# Fitting an antibody to a Holdemanella winged helix-turn-helix protein

A tryptophan on a helix is the landmark of this site, with hydrophobic side chains and glutamates around it. It belongs to the target, a winged helix-turn-helix domain-containing protein from Holdemanella. The binder is an antibody Fv.

Target sequence: MLKENIVDDSYLQFQDILLNKKEETLSCKNIKYQLSKYECSILSLLIRSELNTVPIWLVIEKVWQNMVDVDVKTVSLYISYVNRKLKALDSKAYIKFDEENIELCVNI

Starting binder: VH: EVQLVQSGAELKKPGESLKISCKASGYRFTHYWIVWVRQMPGEGLEWMGSINPRDSDTRYSLSFEGRVTFSVDKSTTTAYLQWSSLKVSDSAIYYCARDTSTDDYSSFSQPWGQGTLVTVSS VL: DIVMTQSPSSLSASVGDRVTITCRASQSSIIKVNWYQQKPGKAPKVLIYANRLRRSGIPSRFSGSGSGSHFTLTISSLQPEDFATYYCQEFYYSPPPTFGQGTKVEIK

Every structure and binding outcome here is computed rather than measured. H: and L: mark the binder's heavy and light chains, each numbered sequentially, and residues without a prefix belong to the target.

In the starting design, our first running best, CDR-H3 and the light-chain loops meet at the tryptophan, W57. Binder arginines and a lysine pair with E50, E61, E99, E100 and E103.

## Step 1

H:R54 and H:R98 form salt bridges with E50 and E100 respectively, H:Y105 lies against W57 and L58, and H:S107 hydrogen-bonds to W57. Assume H:R54→Y/H:R98→H/H:Y105→W/H:S107→M were introduced. Is binding predicted to drop?

Prediction: Yes, steeply, so the starting design stays. The variant cannot be placed reliably, leaving its contacts unknown. Removing arginines from an acidic site while crowding W57 plausibly hurts, but no single mutation can be blamed.

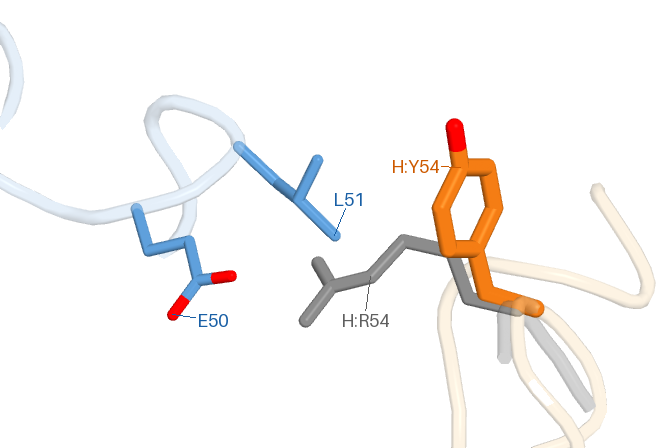
H:R54→Y near E50 and L51, overlaid on the earlier design's pose, with the old side chain gray, the new one orange and target residues blue. Only one of the repeated predictions is pictured each time, with dashes for its possible hydrogen bonds; only those that persist from model to model count as bonds in the text.

## Step 2

H:D103 sits against E50, acid beside acid. Say we engineered H:D103→S into the binder. Gain, loss, or no real change in predicted binding?

Prediction: Gain, and the mutation is carried forward. The serine has no lasting target contact. L:Y92 meets W57, while H:Y32 loosens from N101 and H:Y105 from L58. Relief of charge repulsion probably outweighs these losses.

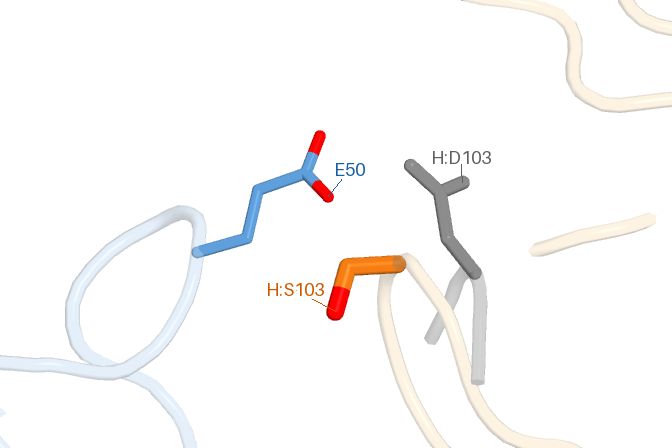
H:D103→S beside E50.

## Step 3

L:R55 forms salt bridges with E99 and E100. Does L:R55→L bring about stronger predicted binding than that of the running best?

Prediction: No, binding weakens, and the arginine stays. Leucine still touches E99 but cannot offset the charge of this acidic loop, which likely explains the loss.

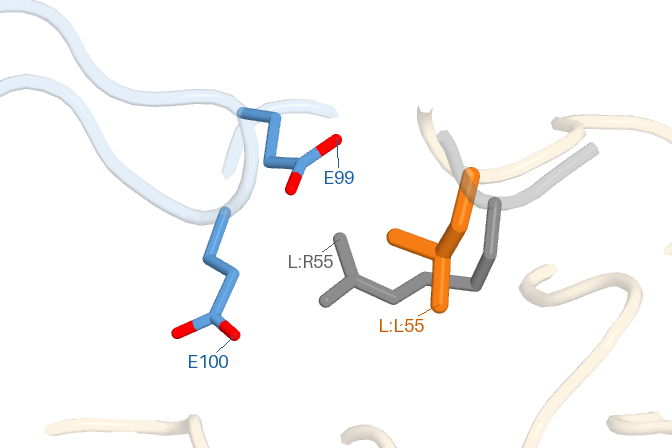
L:R55→L with E99 and E100.

## Step 4

H:R28 pairs with E103 near K96, H:S103 has no steady partner, H:Y105 grazes L58, and L:S56 hydrogen-bonds to E99. Assume H:R28→K/H:S103→Y/H:Y105→R/L:S56→F were introduced. Is binding predicted to drop?

Prediction: Yes, sharply, and none is kept. H:K28 retains the salt bridge, H:Y103 meets E50 and L51, H:R105 lies along W57 and L58, and L:F56 reaches V72, F97 and E99. These contacts do not readily explain so large a fall. Covering glutamates with aromatic rings and losing the serine's hydrogen bond may contribute.

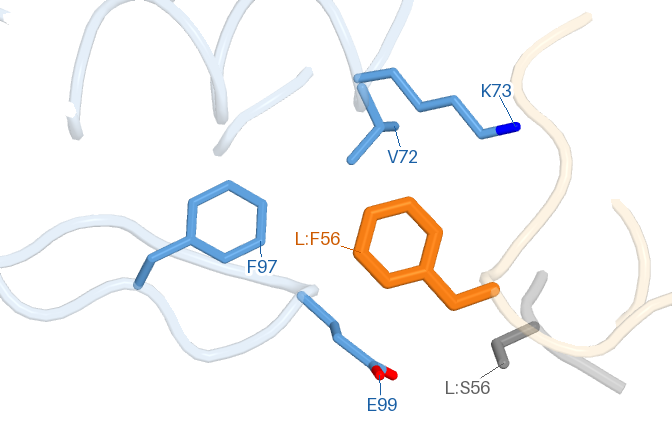
L:S56→F among V72, K73, F97 and E99.

## Step 5

H:H31 rests on L51, and L:Y92 on W57. Say we engineered H:H31→R/L:Y92→D into the binder. Gain, loss, or no real change in predicted binding?

Prediction: No real change, so the running best stands. H:R31 still meets L51 and adds a hydrogen bond to T53 and a salt bridge with E103. H:Y105 regains L58 and L:Y93 bonds to E61, but L:D92 leaves W57. The gains and the loss may cancel.

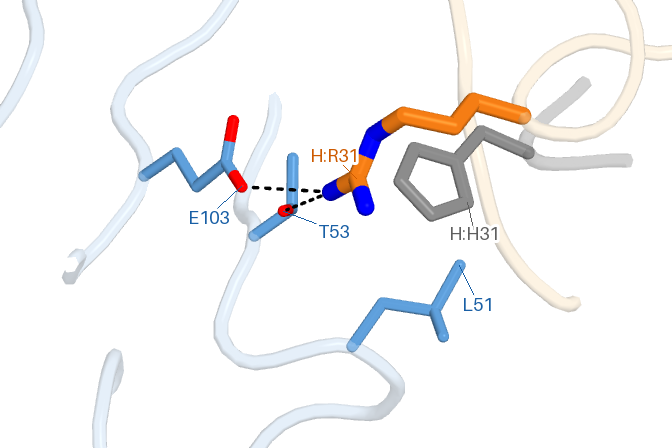
H:H31→R with L51, T53 and E103.

## Step 6

H:R54 pairs with E50, and L:Y92 touches W57. Does H:R54→M/L:Y92→F bring about stronger predicted binding than that of the running best?

Prediction: No, binding weakens, and both are dropped. H:M54 only brushes L51, and L:F92 has no stable contact. New contacts from H:Y105 to L58, L:R52 to N66 and L:Y93 to W57 do not compensate. The missing E50 salt bridge is a likely cost, though it is not tested alone.

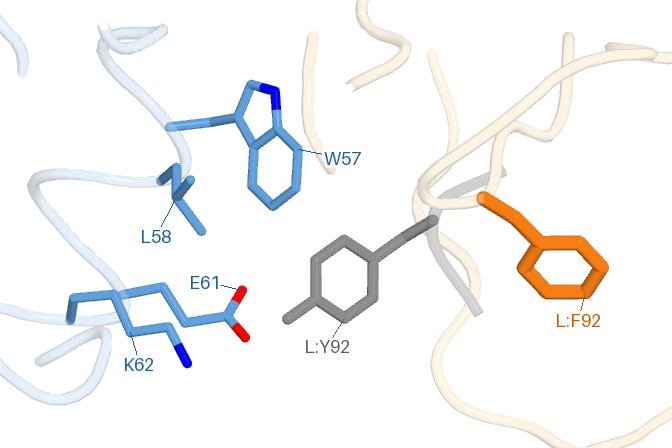
L:Y92→F near W57, L58, E61 and K62.

## Step 7

L:F91 lies against W57. Assume L:F91→V were introduced. Is binding predicted to drop?

Prediction: Yes, it drops, so phenylalanine remains. Valine loses touch with the target. Although hydrophobic, it is apparently too short to reach the tryptophan ring.

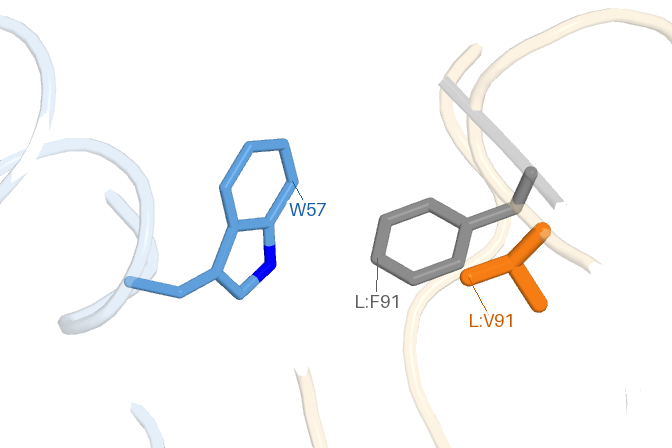
L:F91→V beside W57.

## Step 8

L:L53 covers W57 and I60, while L:R55 pairs with E99 and E100. Say we engineered L:L53→I/L:R55→N into the binder. Gain, loss, or no real change in predicted binding?

Prediction: Loss, and neither is kept. L:I53 holds W57 but not I60, and L:N55 disengages, although H:Q110 gains a hydrogen bond to E100. Lost positive charge fits step 3, and isoleucine's different branching may add to the cost.

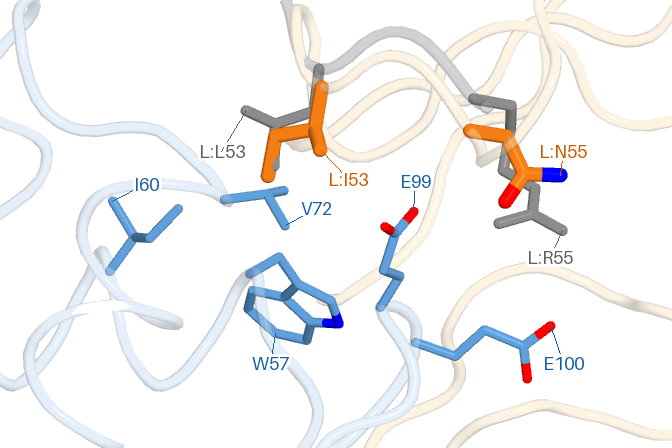
L:L53→I/L:R55→N with W57, I60, V72, E99 and E100.

## Step 9

H:Y32 grazes N101, H:D104 sits near the like-charged E50, and L:F91 touches W57. L:R52 rests on V68 and hydrogen-bonds to the backbone of M67, V68 and V70. Does H:Y32→D/H:D104→A/L:R52→H/L:F91→Y bring about stronger predicted binding?

Prediction: No, binding weakens greatly, and the running best stands. The modelled complex is too uncertain to assign contacts. Histidine probably cannot match arginine's reach to the loop backbone, but the other mutations may matter too.

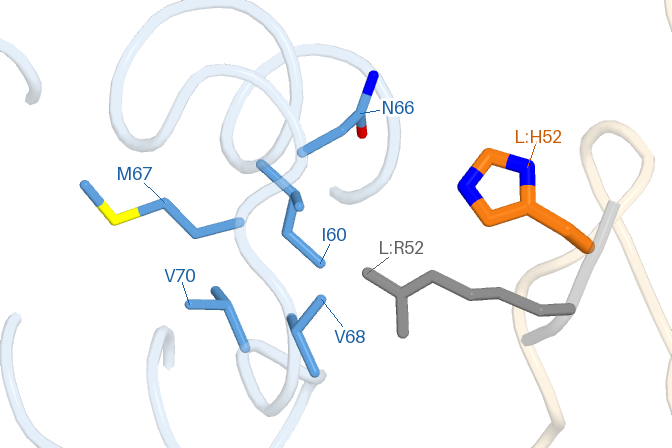
L:R52→H near I60, N66, M67, V68 and V70.

## Step 10

H:H31 rests on L51, and H:S56 has no steady target contact. Assume H:H31→Y/H:S56→F were introduced. Is binding predicted to drop?

Prediction: No, it is predicted to rise, and both join the running best. H:Y31 stays on L51, H:F56 finds no partner, and H:Y105 regains L58. The larger tyrosine ring may cover L51 better, though the credit cannot be divided between the mutations.

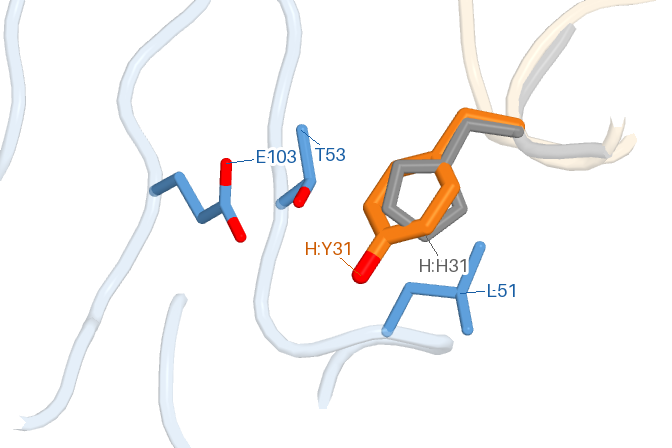
H:H31→Y with L51, T53 and E103.

## Step 11

H:Y31 touches L51, and L:L53 now meets W57, I60 and D71. Say we engineered H:Y31→R/L:L53→P into the binder. Gain, loss, or no real change in predicted binding?

Prediction: A large loss, and both are discarded. No dependable binding arrangement emerges. Since H:R31 is tolerated in step 5, suspicion falls on proline, which could distort CDR-L2 and remove leucine's hydrophobic contacts.

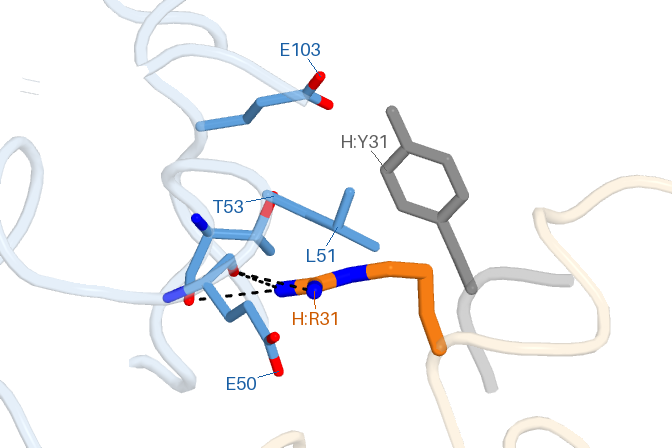
H:Y31→R near E50, L51, T53 and E103.

## Step 12

H:Y31 lies on L51, while H:S103 has no regular partner. Does H:Y31→Q/H:S103→W bring about stronger predicted binding than that of the running best?

Prediction: No, binding is far weaker, and neither is kept. H:Q31 leaves L51 and merely skims E103, and H:W103 finds no stable contact. L:L53 loses D71, and H:R28 moves away from K96. Uncovering L51 and adding unused bulk to CDR-H3 could both hurt.

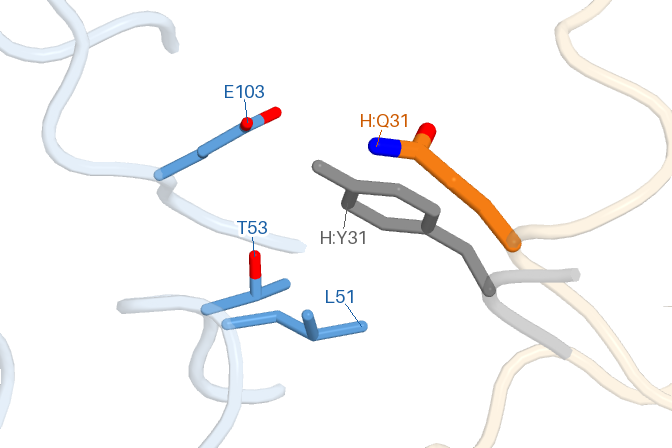
H:Y31→Q with L51, T53 and E103.

## Step 13

H:Q110 is at the edge of contact with E100. Assume H:Q110→R were introduced. Is binding predicted to drop?

Prediction: Yes, it drops, and the running best stands. Despite its opposite charge, the arginine only grazes E100. H:Y31 gains E103 and L:R52 bonds to N66, but H:R54 loses its E50 salt bridge and H:T100 leaves E100. The mutation seems to unsettle the interface without forming an ion pair.

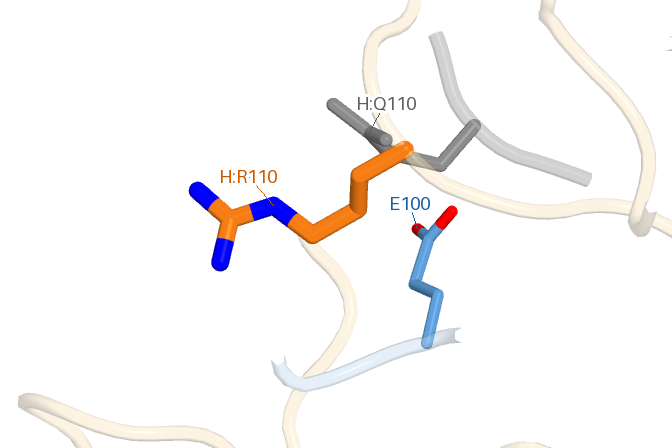
H:Q110→R beside E100.

## Step 14

H:R28 forms a salt bridge with E103, close to the positive K96. Say we engineered H:R28→G into the binder. Gain, loss, or no real change in predicted binding?

Prediction: Loss, so the arginine stays. Glycine makes no lasting contact, and L:Y92 loses its hydrogen bond and packing with E61. Attraction to E103 apparently outweighs repulsion from K96, and glycine may also loosen the loop.

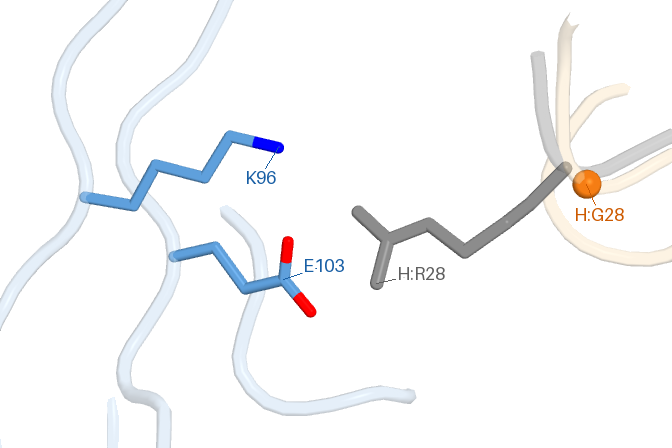
H:R28→G with K96 and E103.

## Step 15

H:D104 lies near the acidic E50, H:Q110 grazes E100, and neither H:S109 nor L:I31 steadily touches the target. Does H:D104→H/H:S109→L/H:Q110→R/L:I31→S bring about stronger predicted binding?

Prediction: Yes, stronger binding results, and all four are carried forward. H:H104 rests on M1, and H:R110 forms a salt bridge with E100, while H:L109 and L:S31 remain unengaged. L:R55 gives up E100, and L:L53 leaves D71. Removing an acid near E50 may help, as in step 2. Because H:Q110→R hurts alone, its new pairing seems to depend on the accompanying mutations.

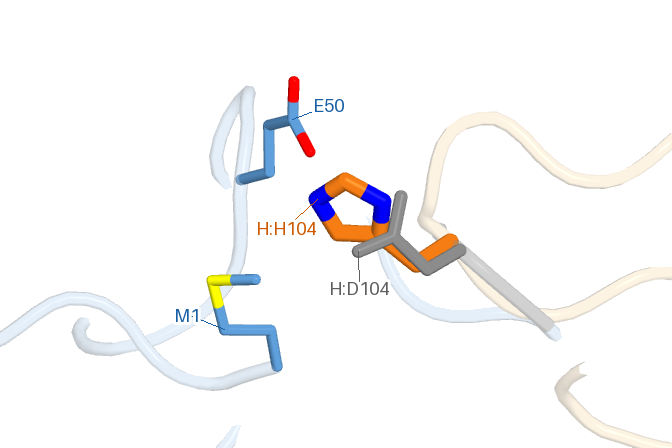
H:D104→H with M1 and E50.

## Step 16

H:S107 hydrogen-bonds to W57. Assume H:S107→Y were introduced. Is binding predicted to drop?

Prediction: Yes, it drops, and serine remains. Tyrosine lies against P55 and W57 and bonds to the backbone of I56 and E100, while L:R52 gains N66. However, H:Y105 leaves W57 and L58, and H:S106 loses its backbone hydrogen bond to W57. The bulky ring probably wins its contacts by displacing its neighbours.

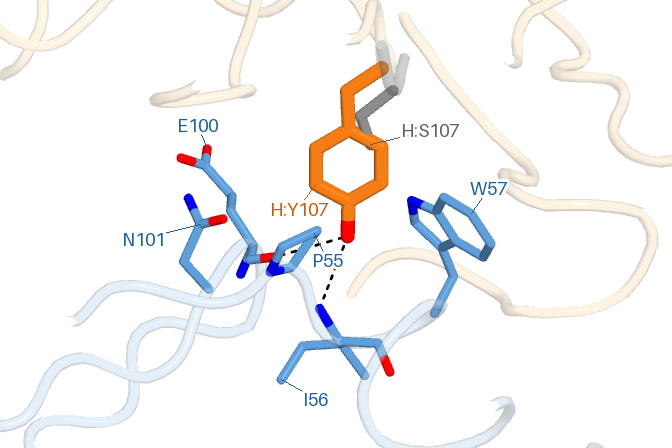
H:S107→Y among P55, I56, W57, E100 and N101.

## Step 17

H:R28 pairs with E103, H:Y32 skims N101, H:S101 brushes P55 and N101, and H:S107 bonds to W57. Say we engineered H:R28→N/H:Y32→S/H:S101→Y/H:S107→K into the binder. Gain, loss, or no real change in predicted binding?

Prediction: A large loss, and none is kept. H:Y101 settles on P55 and L:R55 against E99, but the other mutated residues disengage. Losing the E103 salt bridge and the W57 hydrogen bond is a plausible cause, consistent with steps 14 and 16.

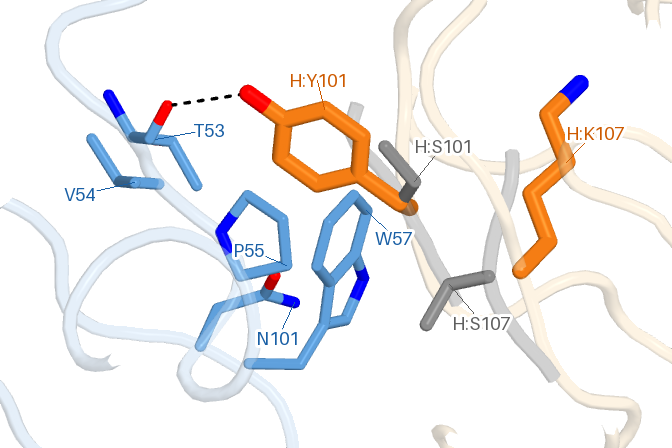
H:S101→Y/H:S107→K near T53, V54, P55, W57 and N101.

## Which design is best overall?

The design from step 15 is predicted to bind far better than the start. It carries H:H31→Y/H:S56→F/H:D103→S/H:D104→H/H:S109→L/H:Q110→R/L:I31→S, and its interface is modelled with confidence.

Final binder: VH: EVQLVQSGAELKKPGESLKISCKASGYRFTYYWIVWVRQMPGEGLEWMGSINPRDFDTRYSLSFEGRVTFSVDKSTTTAYLQWSSLKVSDSAIYYCARDTSTSHYSSFLRPWGQGTLVTVSS VL: DIVMTQSPSSLSASVGDRVTITCRASQSSISKVNWYQQKPGKAPKVLIYANRLRRSGIPSRFSGSGSGSHFTLTISSLQPEDFATYYCQEFYYSPPPTFGQGTKVEIK

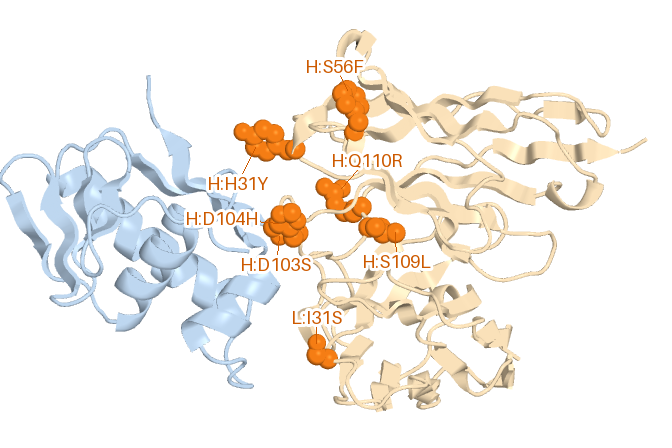
The whole final complex, with the target pale blue, the binder pale orange and side chains that differ from the start as orange spheres.

## What does this target want from a binder?

Around W57, the predictions favor a close-fitting enclosure: aromatic rings at H:Y105, L:Y49 and L:F91, leucine at L:L53, and small residues at L:A50 and H:S107. That serine and the H:S106 backbone supply hydrogen bonds. Elsewhere, H:Y31 covers L51, and the long side chain of L:R52 bonds to the backbone of M67, V68 and V70.

For the glutamates, they favor positive partners: H:R28 for E103, H:R54 for E50, L:K32 for E61, L:R55 for E99 and H:R98 for E100, joined by H:R110 when its surroundings allow.

They disfavor acidic side chains near E50, neutral replacements for paired arginines, a shorter side chain at L:F91 and bulk at H:S107. Less certainly, they also disfavor large rings at H:S103 and proline at L:L53. Added contacts are a poor guide on their own, since predicted binding can improve when an unfavorable contact disappears and fall when a new one disturbs the fit around W57.